# Designing a nanobody against an MqsA family antitoxin

The site on this bacterial type II toxin-antitoxin system MqsA family antitoxin poses a mixed chemical problem. A loop places phenylalanine and leucine among several lysines, and a nearby stretch mixes aromatic and acidic residues. A binder has to cover greasy side chains while accommodating charges of both signs.

Target sequence: MKKCFLCKGDLTHQRVSVERKWNDKKIIIEDVPAEVCEQCGEHYFDGETTLKLEKIKKAGVFPQEQLVNIPASVRDFKNISYMEKEQ

Starting nanobody (VHH): QVQLVETGGGLVQAGGSLRLSCAASGNTSNILGMGWYRQAPGKQRELVAAIIIGRPARYADSVQGRFTISRDNAKNAVYLQMNSLTPEDTAVYFCNAGTASGGSGRFTDEYWGQGTQVTVSS

Modelled complex:
């Protein structure tokens, strides 16, 4: 289908990075073929790509993978007192 | 081939509610998404709400919080509960379905219903 199902905008073939979570790991899969909507940005993958993404995500040992450190900010849901002072 | 039949449109006063129904028939086994689109006179057809298998429901900003889309997979039907209607919601509402072919996980074809008129009077 040449049009986005959601917004009916035009699709273009692109290669994208995909982020998945598996076994408490963040896995970034690069160079994934996708149809991308130019209007809303939604990504669409065909069945073959979808199956491959699942295999790559679930691989226990992936050849030549890079392990990276990504800084994260952790914020407590109960830190309401700071927000209340600002109001 | 997929056939879509909308029901539930009509005339309602502002602040009122309507529930739209869309039943799919024919070769329905490969439907990956269903949704509601609307077209007011002189305007382009726009998304109202849609469900794609495996994704959260999507809503237009103008209807978020007022409309709720739901799907009954056993009946191959999709519903749109429309609350707090305003005259700006007046339009023909179309059911849309997207299908995959040949084991593909992407949309290859789409089908439209004939539309049902919703008119919200002030």
């Amino acid at each position: 289908m040449k049009k986005c199902f959601l917004c009916k905008g035009d699709l273009t073939h692109q290669r994208v990075s995909v982020e998945r979570k598996w076994n408490d790991k963040k896995i970034i899969i690069e160079d994934v073929p996708a149809e991308v909507c130019e209007q809303c940005g939604e990504h669409y993958f065909d069945g073959e790509t979808t199956l491959k993404l699942e295999k790559i995500k679930k691989a226990g040992v992936f050849p030549q993978e890079q392990l990276v450190n990504i800084p994260a900010s952790v914020r407590d849901f109960k830190n309401i007192s700071y927000m209340e002072k600002e109001q | 081939q997929v056939q879509l039949v909308e029901t539930g449109g009509g005339l309602v006063q502002a602040g009122g509610s309507l529930r739209l129904s869309c039943a799919a028939s024919g070769n329905t086994s490969n439907i990956l998404g269903m949704g509601w689109y609307r077209q007011a006179p002189g305007k382009q057809r726009e998304l109202v709400a849609a469900i794609i298998i495996g994704r959260p429901a999507r809503y237009a900003d103008s209807v978020q919080g007022r409309f709720t889309i739901s799907r009954d997979n056993a009946k191959n039907a999709v519903y749109l509960q429309m609350n707090s209607l305003t005259p700006e919601d007046t339009a023909v509402y179309f059911c849309n379905a997207g299908t995959a072919s040949g084991g593909s996980g992407r949309f290859t074809d789409e089908y439209w219903g004939q539309g049902t008129q919703v008119t919200v009077s002030s």

Residues are numbered sequentially along each chain, without an antibody numbering scheme, and all mutations are in the binder. Every structure and binding outcome here comes from computational prediction, and none is measured. Each candidate is made from, and compared with, the working design, meaning the best one so far.

## 1. G105F

The binder's Gly105, in CDR3, only grazes the target's Phe45, Asp46 and Gly47. With phenylalanine here, predicted affinity falls. No reliable pose emerges, but a rigid ring may be hard to fit against this stretch.

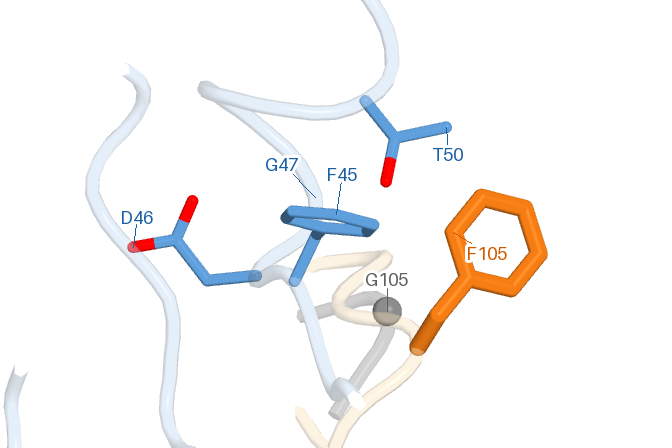
G105F is overlaid on the earlier pose, with the old residue gray, the new one orange and target Phe45, Asp46 and Gly47 blue. In every panel, a dashed line is a polar contact in that particular model; the description keeps to bonds found in a majority of the models.

## 2. R55L, G105H, E110L

Arg55 in CDR2 forms a salt bridge with the target's Glu42, hydrogen-bonds to its His43 backbone and rests against its Tyr44. In CDR3, Gly105 makes little contact, while Glu110 touches target Met1 and pairs with Lys8. The candidate ranks worse. Its placement is uncertain, though removing two salt bridges is a plausible cost.

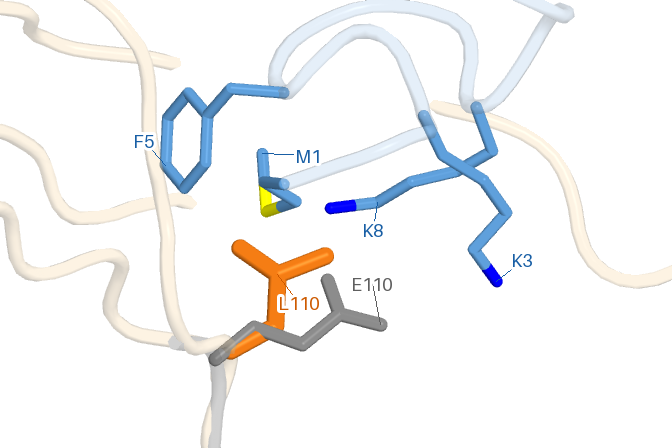
E110L is overlaid on the earlier pose near target Met1, Lys3, Phe5 and Lys8.

## 3. G33N, G105S, F107L

Gly33 in CDR1 brushes target Phe5, and Gly105 lies by target Phe45. Phe107 in CDR3 contacts the target's Met1, Phe5 and Tyr44 and shares a backbone hydrogen bond with Met1. These mutations are predicted to diminish binding. Without a dependable pose, lost glycine flexibility and lost aromatic contact both remain possible causes.

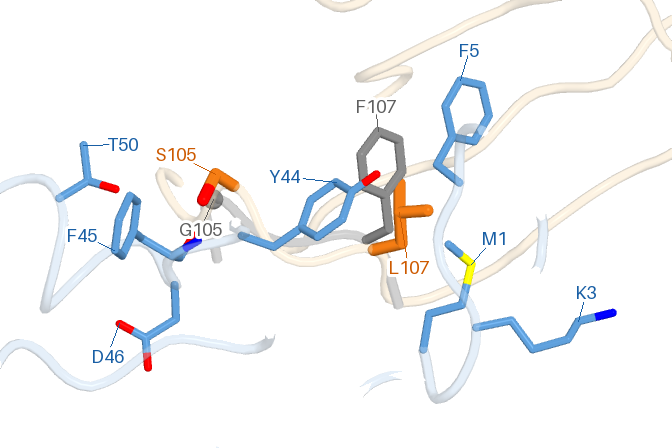
F107L and G105S are overlaid on the earlier pose near target Met1, Phe5, Tyr44 and Phe45.

## 4. R55T, E110N

The binder's Arg55 and Glu110, paired with target Glu42 and Lys8, become polar but uncharged. This candidate is predicted to bind more weakly. Its contacts are unresolved, but together with candidate 2 it suggests that at least one of these charges matters.

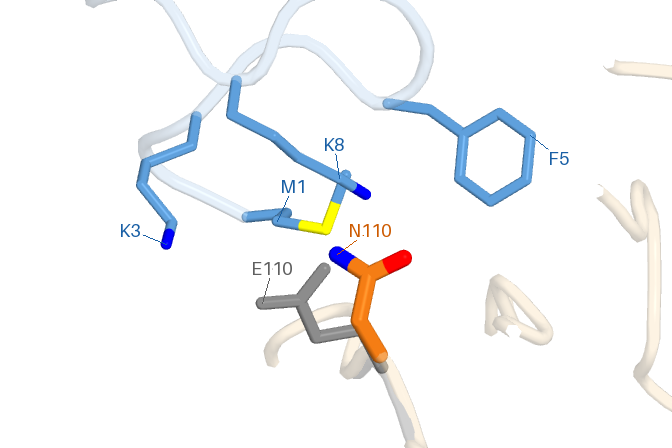
E110N is overlaid on the earlier pose near target Met1, Lys3, Phe5 and Lys8.

## 5. G105Q

Glutamine replaces the binder's Gly105, which skims target Phe45 through Gly47. Predicted affinity rises, and G105Q enters the working design.

Gln105 lies against target Phe45, and the backbones of binder residues 105 and 106 both hydrogen-bond to that residue's backbone. The binder's Ser104 also meets target Asp46. Glutamine may steady the loop in a shape suited to backbone pairing, while bending into a space that phenylalanine cannot use.

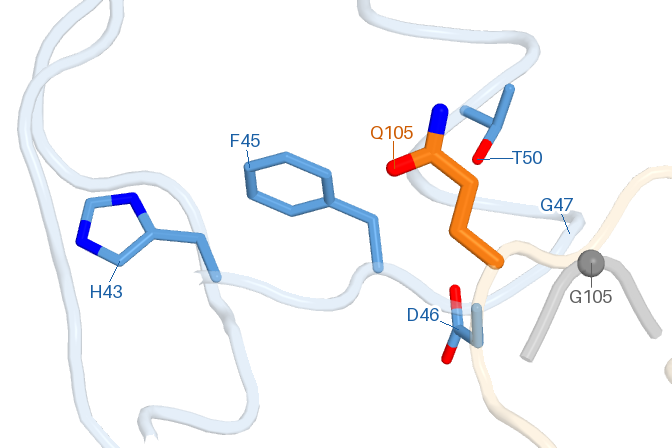
G105Q is shown with target His43, Phe45, Asp46 and Gly47.

## 6. F107I

The binder's Phe107, which touches target Met1, Phe5 and Tyr44, becomes a smaller, branched isoleucine. Predicted affinity falls sharply. No trustworthy pose results, so it is only an inference that this version of CDR3 depends on the ring's reach.

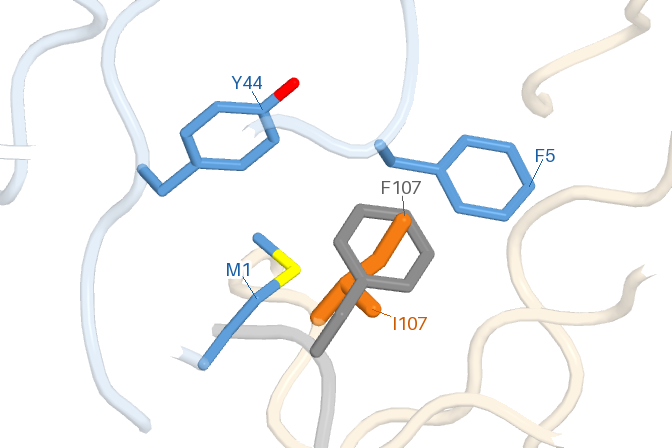
F107I is shown with target Met1, Phe5 and Tyr44.

## 7. I52M, S104N

Ile52 in CDR2 sits against target Phe5 and Leu6, and Ser104 in CDR3 against target Asp46. The pair of mutations ranks far worse and leaves the pose undetermined. Flexible methionine may cover the hydrophobic loop less snugly, but asparagine could equally be responsible.

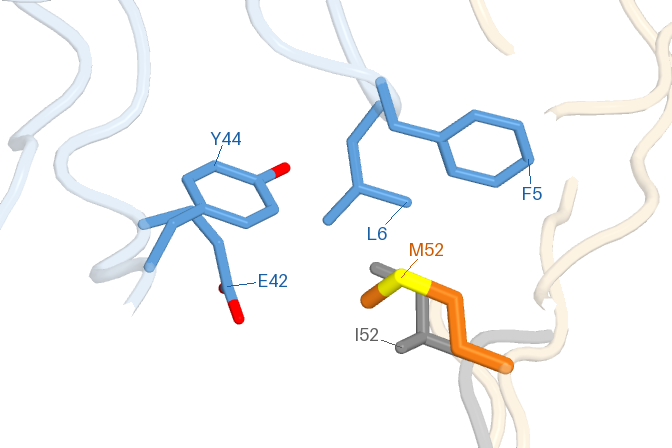
I52M is shown with target Phe5, Leu6, Glu42 and Tyr44.

## 8. G33T, E110N

The binder's Gly33 scarcely reaches target Phe5, while its Glu110 contacts target Met1 and Lys8. The combination is predicted to be strongly deleterious. With no clear pose, crowding near Phe5 cannot be distinguished from the cost of losing the Lys8 salt bridge.

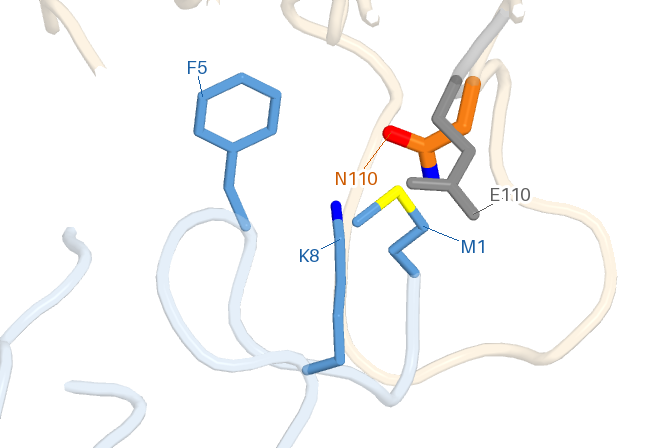
E110N is overlaid on the earlier pose near target Met1, Phe5 and Lys8.

## 9. A50Y, R58M, G98L

Ala50 in CDR2 and Gly98 in CDR3 lightly touch target Phe5, with Ala50 also near Leu6. Arg58 in CDR2 leans on target Leu6 and pairs with Glu42. The candidate is predicted to bind much more weakly and cannot be placed reliably. Two bulky additions may crowd the target's loop, and a charge pair is removed as well.

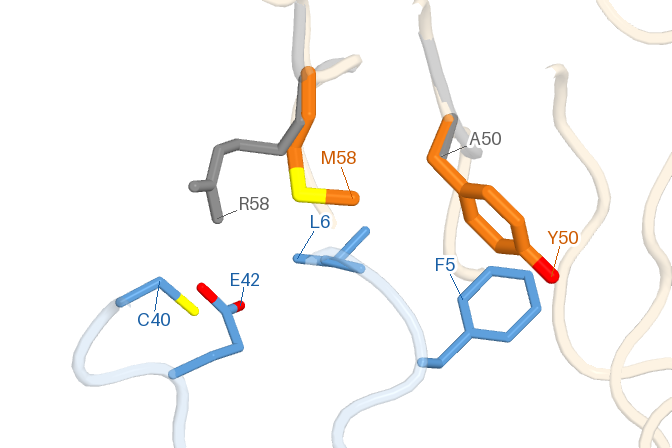
R58M and A50Y are overlaid on the earlier pose near target Phe5, Leu6 and Glu42.

## 10. L32F

Leu32 in CDR1 has no consistent contact with the target. Changing it to phenylalanine is predicted to diminish binding greatly. The pose is uncertain, and the contacts do not explain the loss.

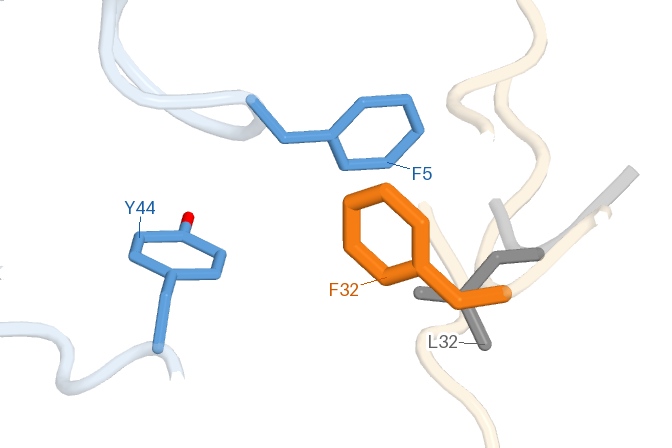
L32F is shown with target Phe5 and Tyr44.

## 11. R106I

Arg106 in CDR3 now forms salt bridges with target Glu35 and Asp46, besides its backbone bond to Phe45. Isoleucine is predicted to boost binding, so R106I is carried forward.

Ile106 nestles against the target's Glu35, Tyr44, Phe45 and Asp46. The binder's Gln105 gains contact with target Tyr44 and another hydrogen bond to the Phe45 backbone. Salt bridges open to water often contribute little, so closer packing on the aromatic residues may outweigh their loss.

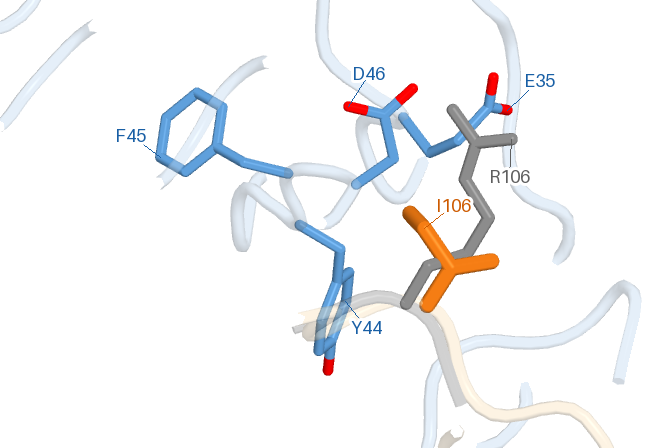
R106I is shown with target Glu35, Tyr44, Phe45 and Asp46.

## 12. Q105H, I106E, E110D

The binder's Gln105 and Ile106 both cover target Tyr44 and Phe45, and its Glu110 meets target Met1 and Lys8. Predicted affinity falls steeply.

His105 touches only target Gly47, giving up the bonds to Phe45. Glu106 pairs with target Lys2 but sits beside the like charge of Asp46, while Asp110 keeps the Lys8 bridge. Lost hydrogen bonds and charge repulsion are the likely costs.

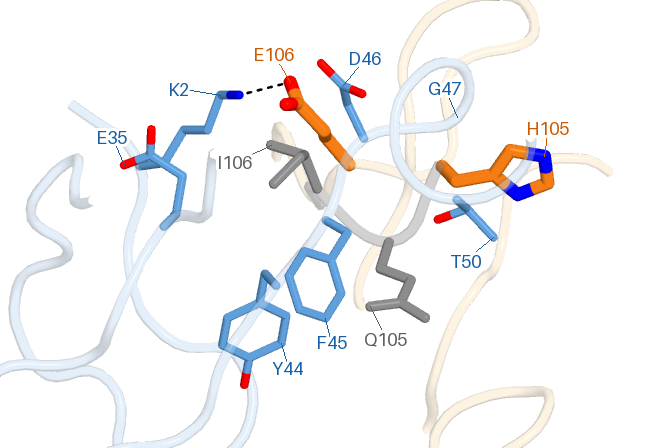
I106E and Q105H are shown with target Lys2, Tyr44, Phe45, Asp46 and Gly47.

## 13. E110D

The binder's Glu110, touching target Met1 and paired with Lys8, is shortened by one carbon. The mutation is predicted to be neutral and is not kept. Asp110 retains the salt bridge and loses Met1, suggesting that charge matters more than length. This also points to positions 105 and 106 as the trouble in candidate 12.

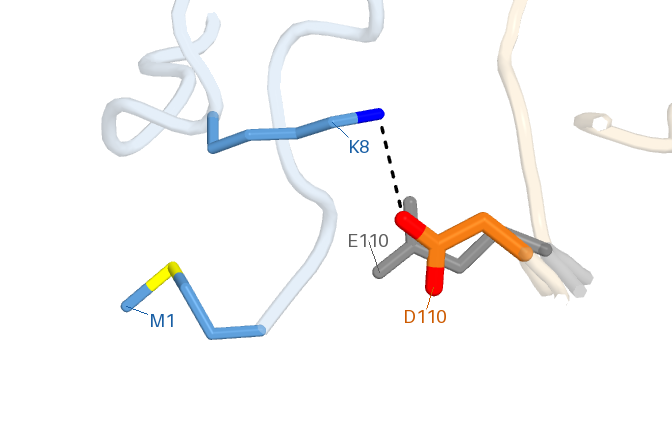
E110D is shown with target Met1 and Lys8.

## 14. R58W

Tryptophan replaces the binder's Arg58, which contacts target Leu6 and bridges to Glu42. The candidate ranks far worse. Trp58 keeps only the Leu6 contact, and a hydrogen bond to target Lys8 passes from the binder's Asn96 to its Tyr37. The missing charge, the ring's bulk or both may unsettle the interface.

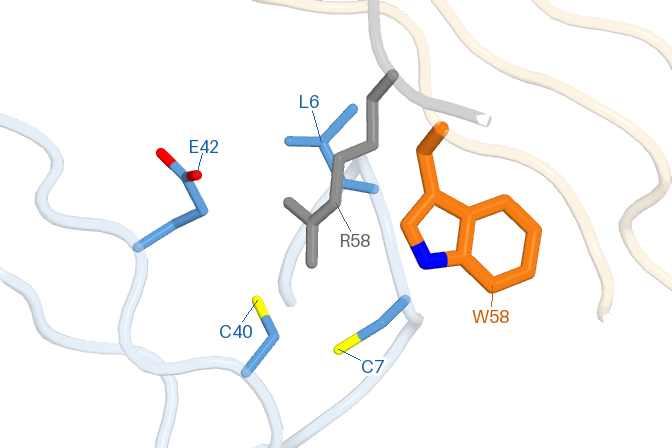
R58W is shown with target Leu6, Cys7, Cys40 and Glu42.

## 15. S104N, Q105Y, I106E

These consecutive CDR3 positions together cover the target's Glu35 and its Tyr44 through Asp46. Mutating all three is predicted to be highly deleterious. No pose is well supported, but Glu106 may again repel target Asp46, and tyrosine may fit poorly at 105.

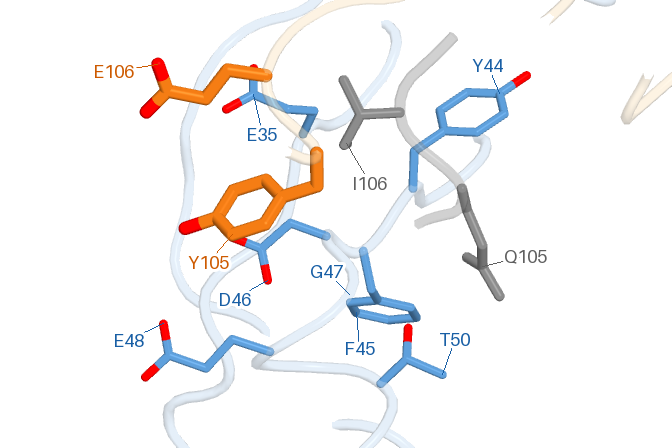
Q105Y and I106E are overlaid on the earlier pose near target Glu35, Tyr44, Phe45 and Asp46.

## 16. S101D, F107I

In CDR3, Ser101 makes no lasting target contact, and Phe107 now touches target Phe5 and Tyr44. This candidate is predicted to bind more tightly, and both mutations join the working design.

Asp101 has no regular partner, and Ile107 touches only target Phe5. The binder's Ile52 gains target Tyr44, and its Asn96 and Glu110 gain Phe5. Hydrogen bonds from binder Tyr37 to target Leu6 and from binder Asn96 to target Lys8 disappear. Since F107I alone ranks far worse in candidate 6, either Asp101 or the intervening R106I may change how the loop sits. The contacts do not settle which.

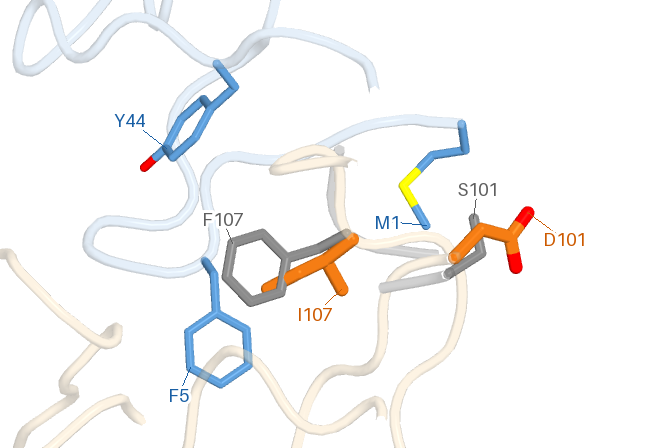
F107I and S101D are shown with target Met1, Phe5 and Tyr44.

## 17. I52Y, Q105V

The binder's Ile52 touches target Phe5, Leu6 and Tyr44, and its Gln105 lies along Tyr44 and bonds to Phe45. A large fall in predicted affinity follows, with no convincing pose. Tyrosine may be too big for position 52, and valine lacks glutamine's reach and hydrogen-bonding amide, but neither effect is isolated.

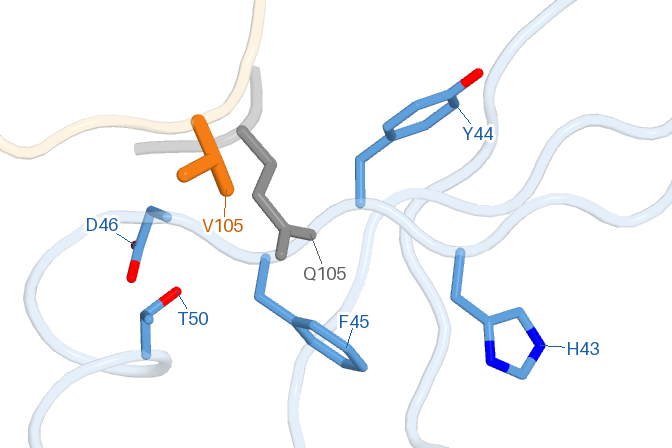
Q105V is overlaid on the earlier pose near target His43, Tyr44, Phe45 and Asp46.

## 18. L32F, R58K, E110D

The binder's Leu32 has no stable contact, its Arg58 now touches only target Leu6, and its Glu110 meets target Phe5 and Lys8. Together the mutations are predicted to be beneficial, and all three are kept.

Phe32 reaches target Phe5 and Tyr44, Lys58 stays on Leu6, and Asp110 pairs with both Lys3 and Lys8. The binder's Tyr37 and Asn96 regain their lost hydrogen bonds, while Ile52 leaves target Tyr44 and Asn96 leaves Phe5. Aromatic packing and the added salt bridge may explain the gain. Yet in earlier designs L32F alone ranks far worse and E110D alone about the same, so the benefit probably depends on the surrounding residues.

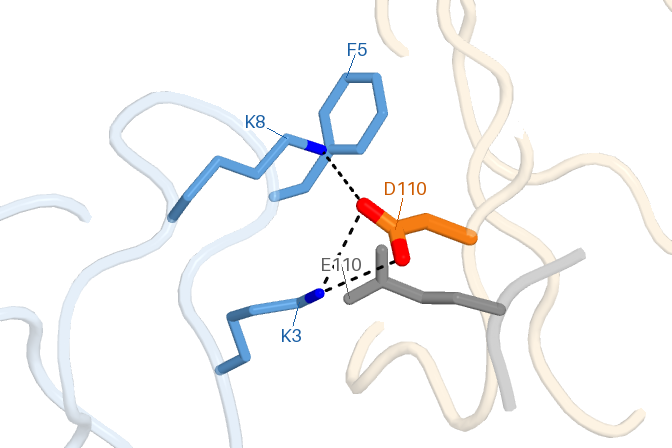
E110D is shown with target Lys3, Phe5 and Lys8.

## The resulting design

Candidate 18 is the best overall and ranks far better than the start, with a confidently predicted interface. It carries L32F, R58K, S101D, G105Q, R106I, F107I and E110D.

Final sequence: QVQLVETGGGLVQAGGSLRLSCAASGNTSNIFGMGWYRQAPGKQRELVAAIIIGRPAKYADSVQGRFTISRDNAKNAVYLQMNSLTPEDTAVYFCNAGTADGGSQIITDDYWGQGTQVTVSS

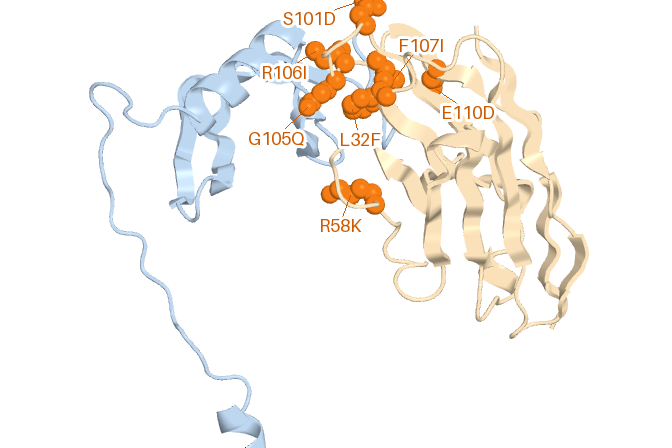
The final complex shows the target in pale blue and the binder in pale orange, with side chains that differ from the start as orange spheres.

## What this target wants from a binder

The predictions favor hydrophobic cover for the target's Phe5, Leu6 and Tyr44, supplied here by the binder's Phe32, Ile52 and Ile107, with framework Tyr37 hydrogen-bonding to the target loop's backbone. Along target Phe45, they favor glutamine at binder position 105 for backbone pairing and a branched hydrophobic residue at 106. These two are the only gains isolated by single mutations.

Around this core, the favored designs keep complementary charges. Binder Arg55 faces target Glu42, and an acid at 110 faces target Lys8, which the binder's Asn96 and Trp112 also contact. Position 58 holds a long, positively charged side chain against target Leu6, and Ser104 rests on target Asp46.

The predictions disfavor rings at binder position 105 and tryptophan at 58. On the weaker evidence of combined mutations, they also disfavor an acid at 106, uncharged residues at 55 and 110, and larger side chains at 33, 50, 52, 98 and 104. Phe32 and Ile107 are favored only alongside other changes, so neither should be assumed to transfer alone.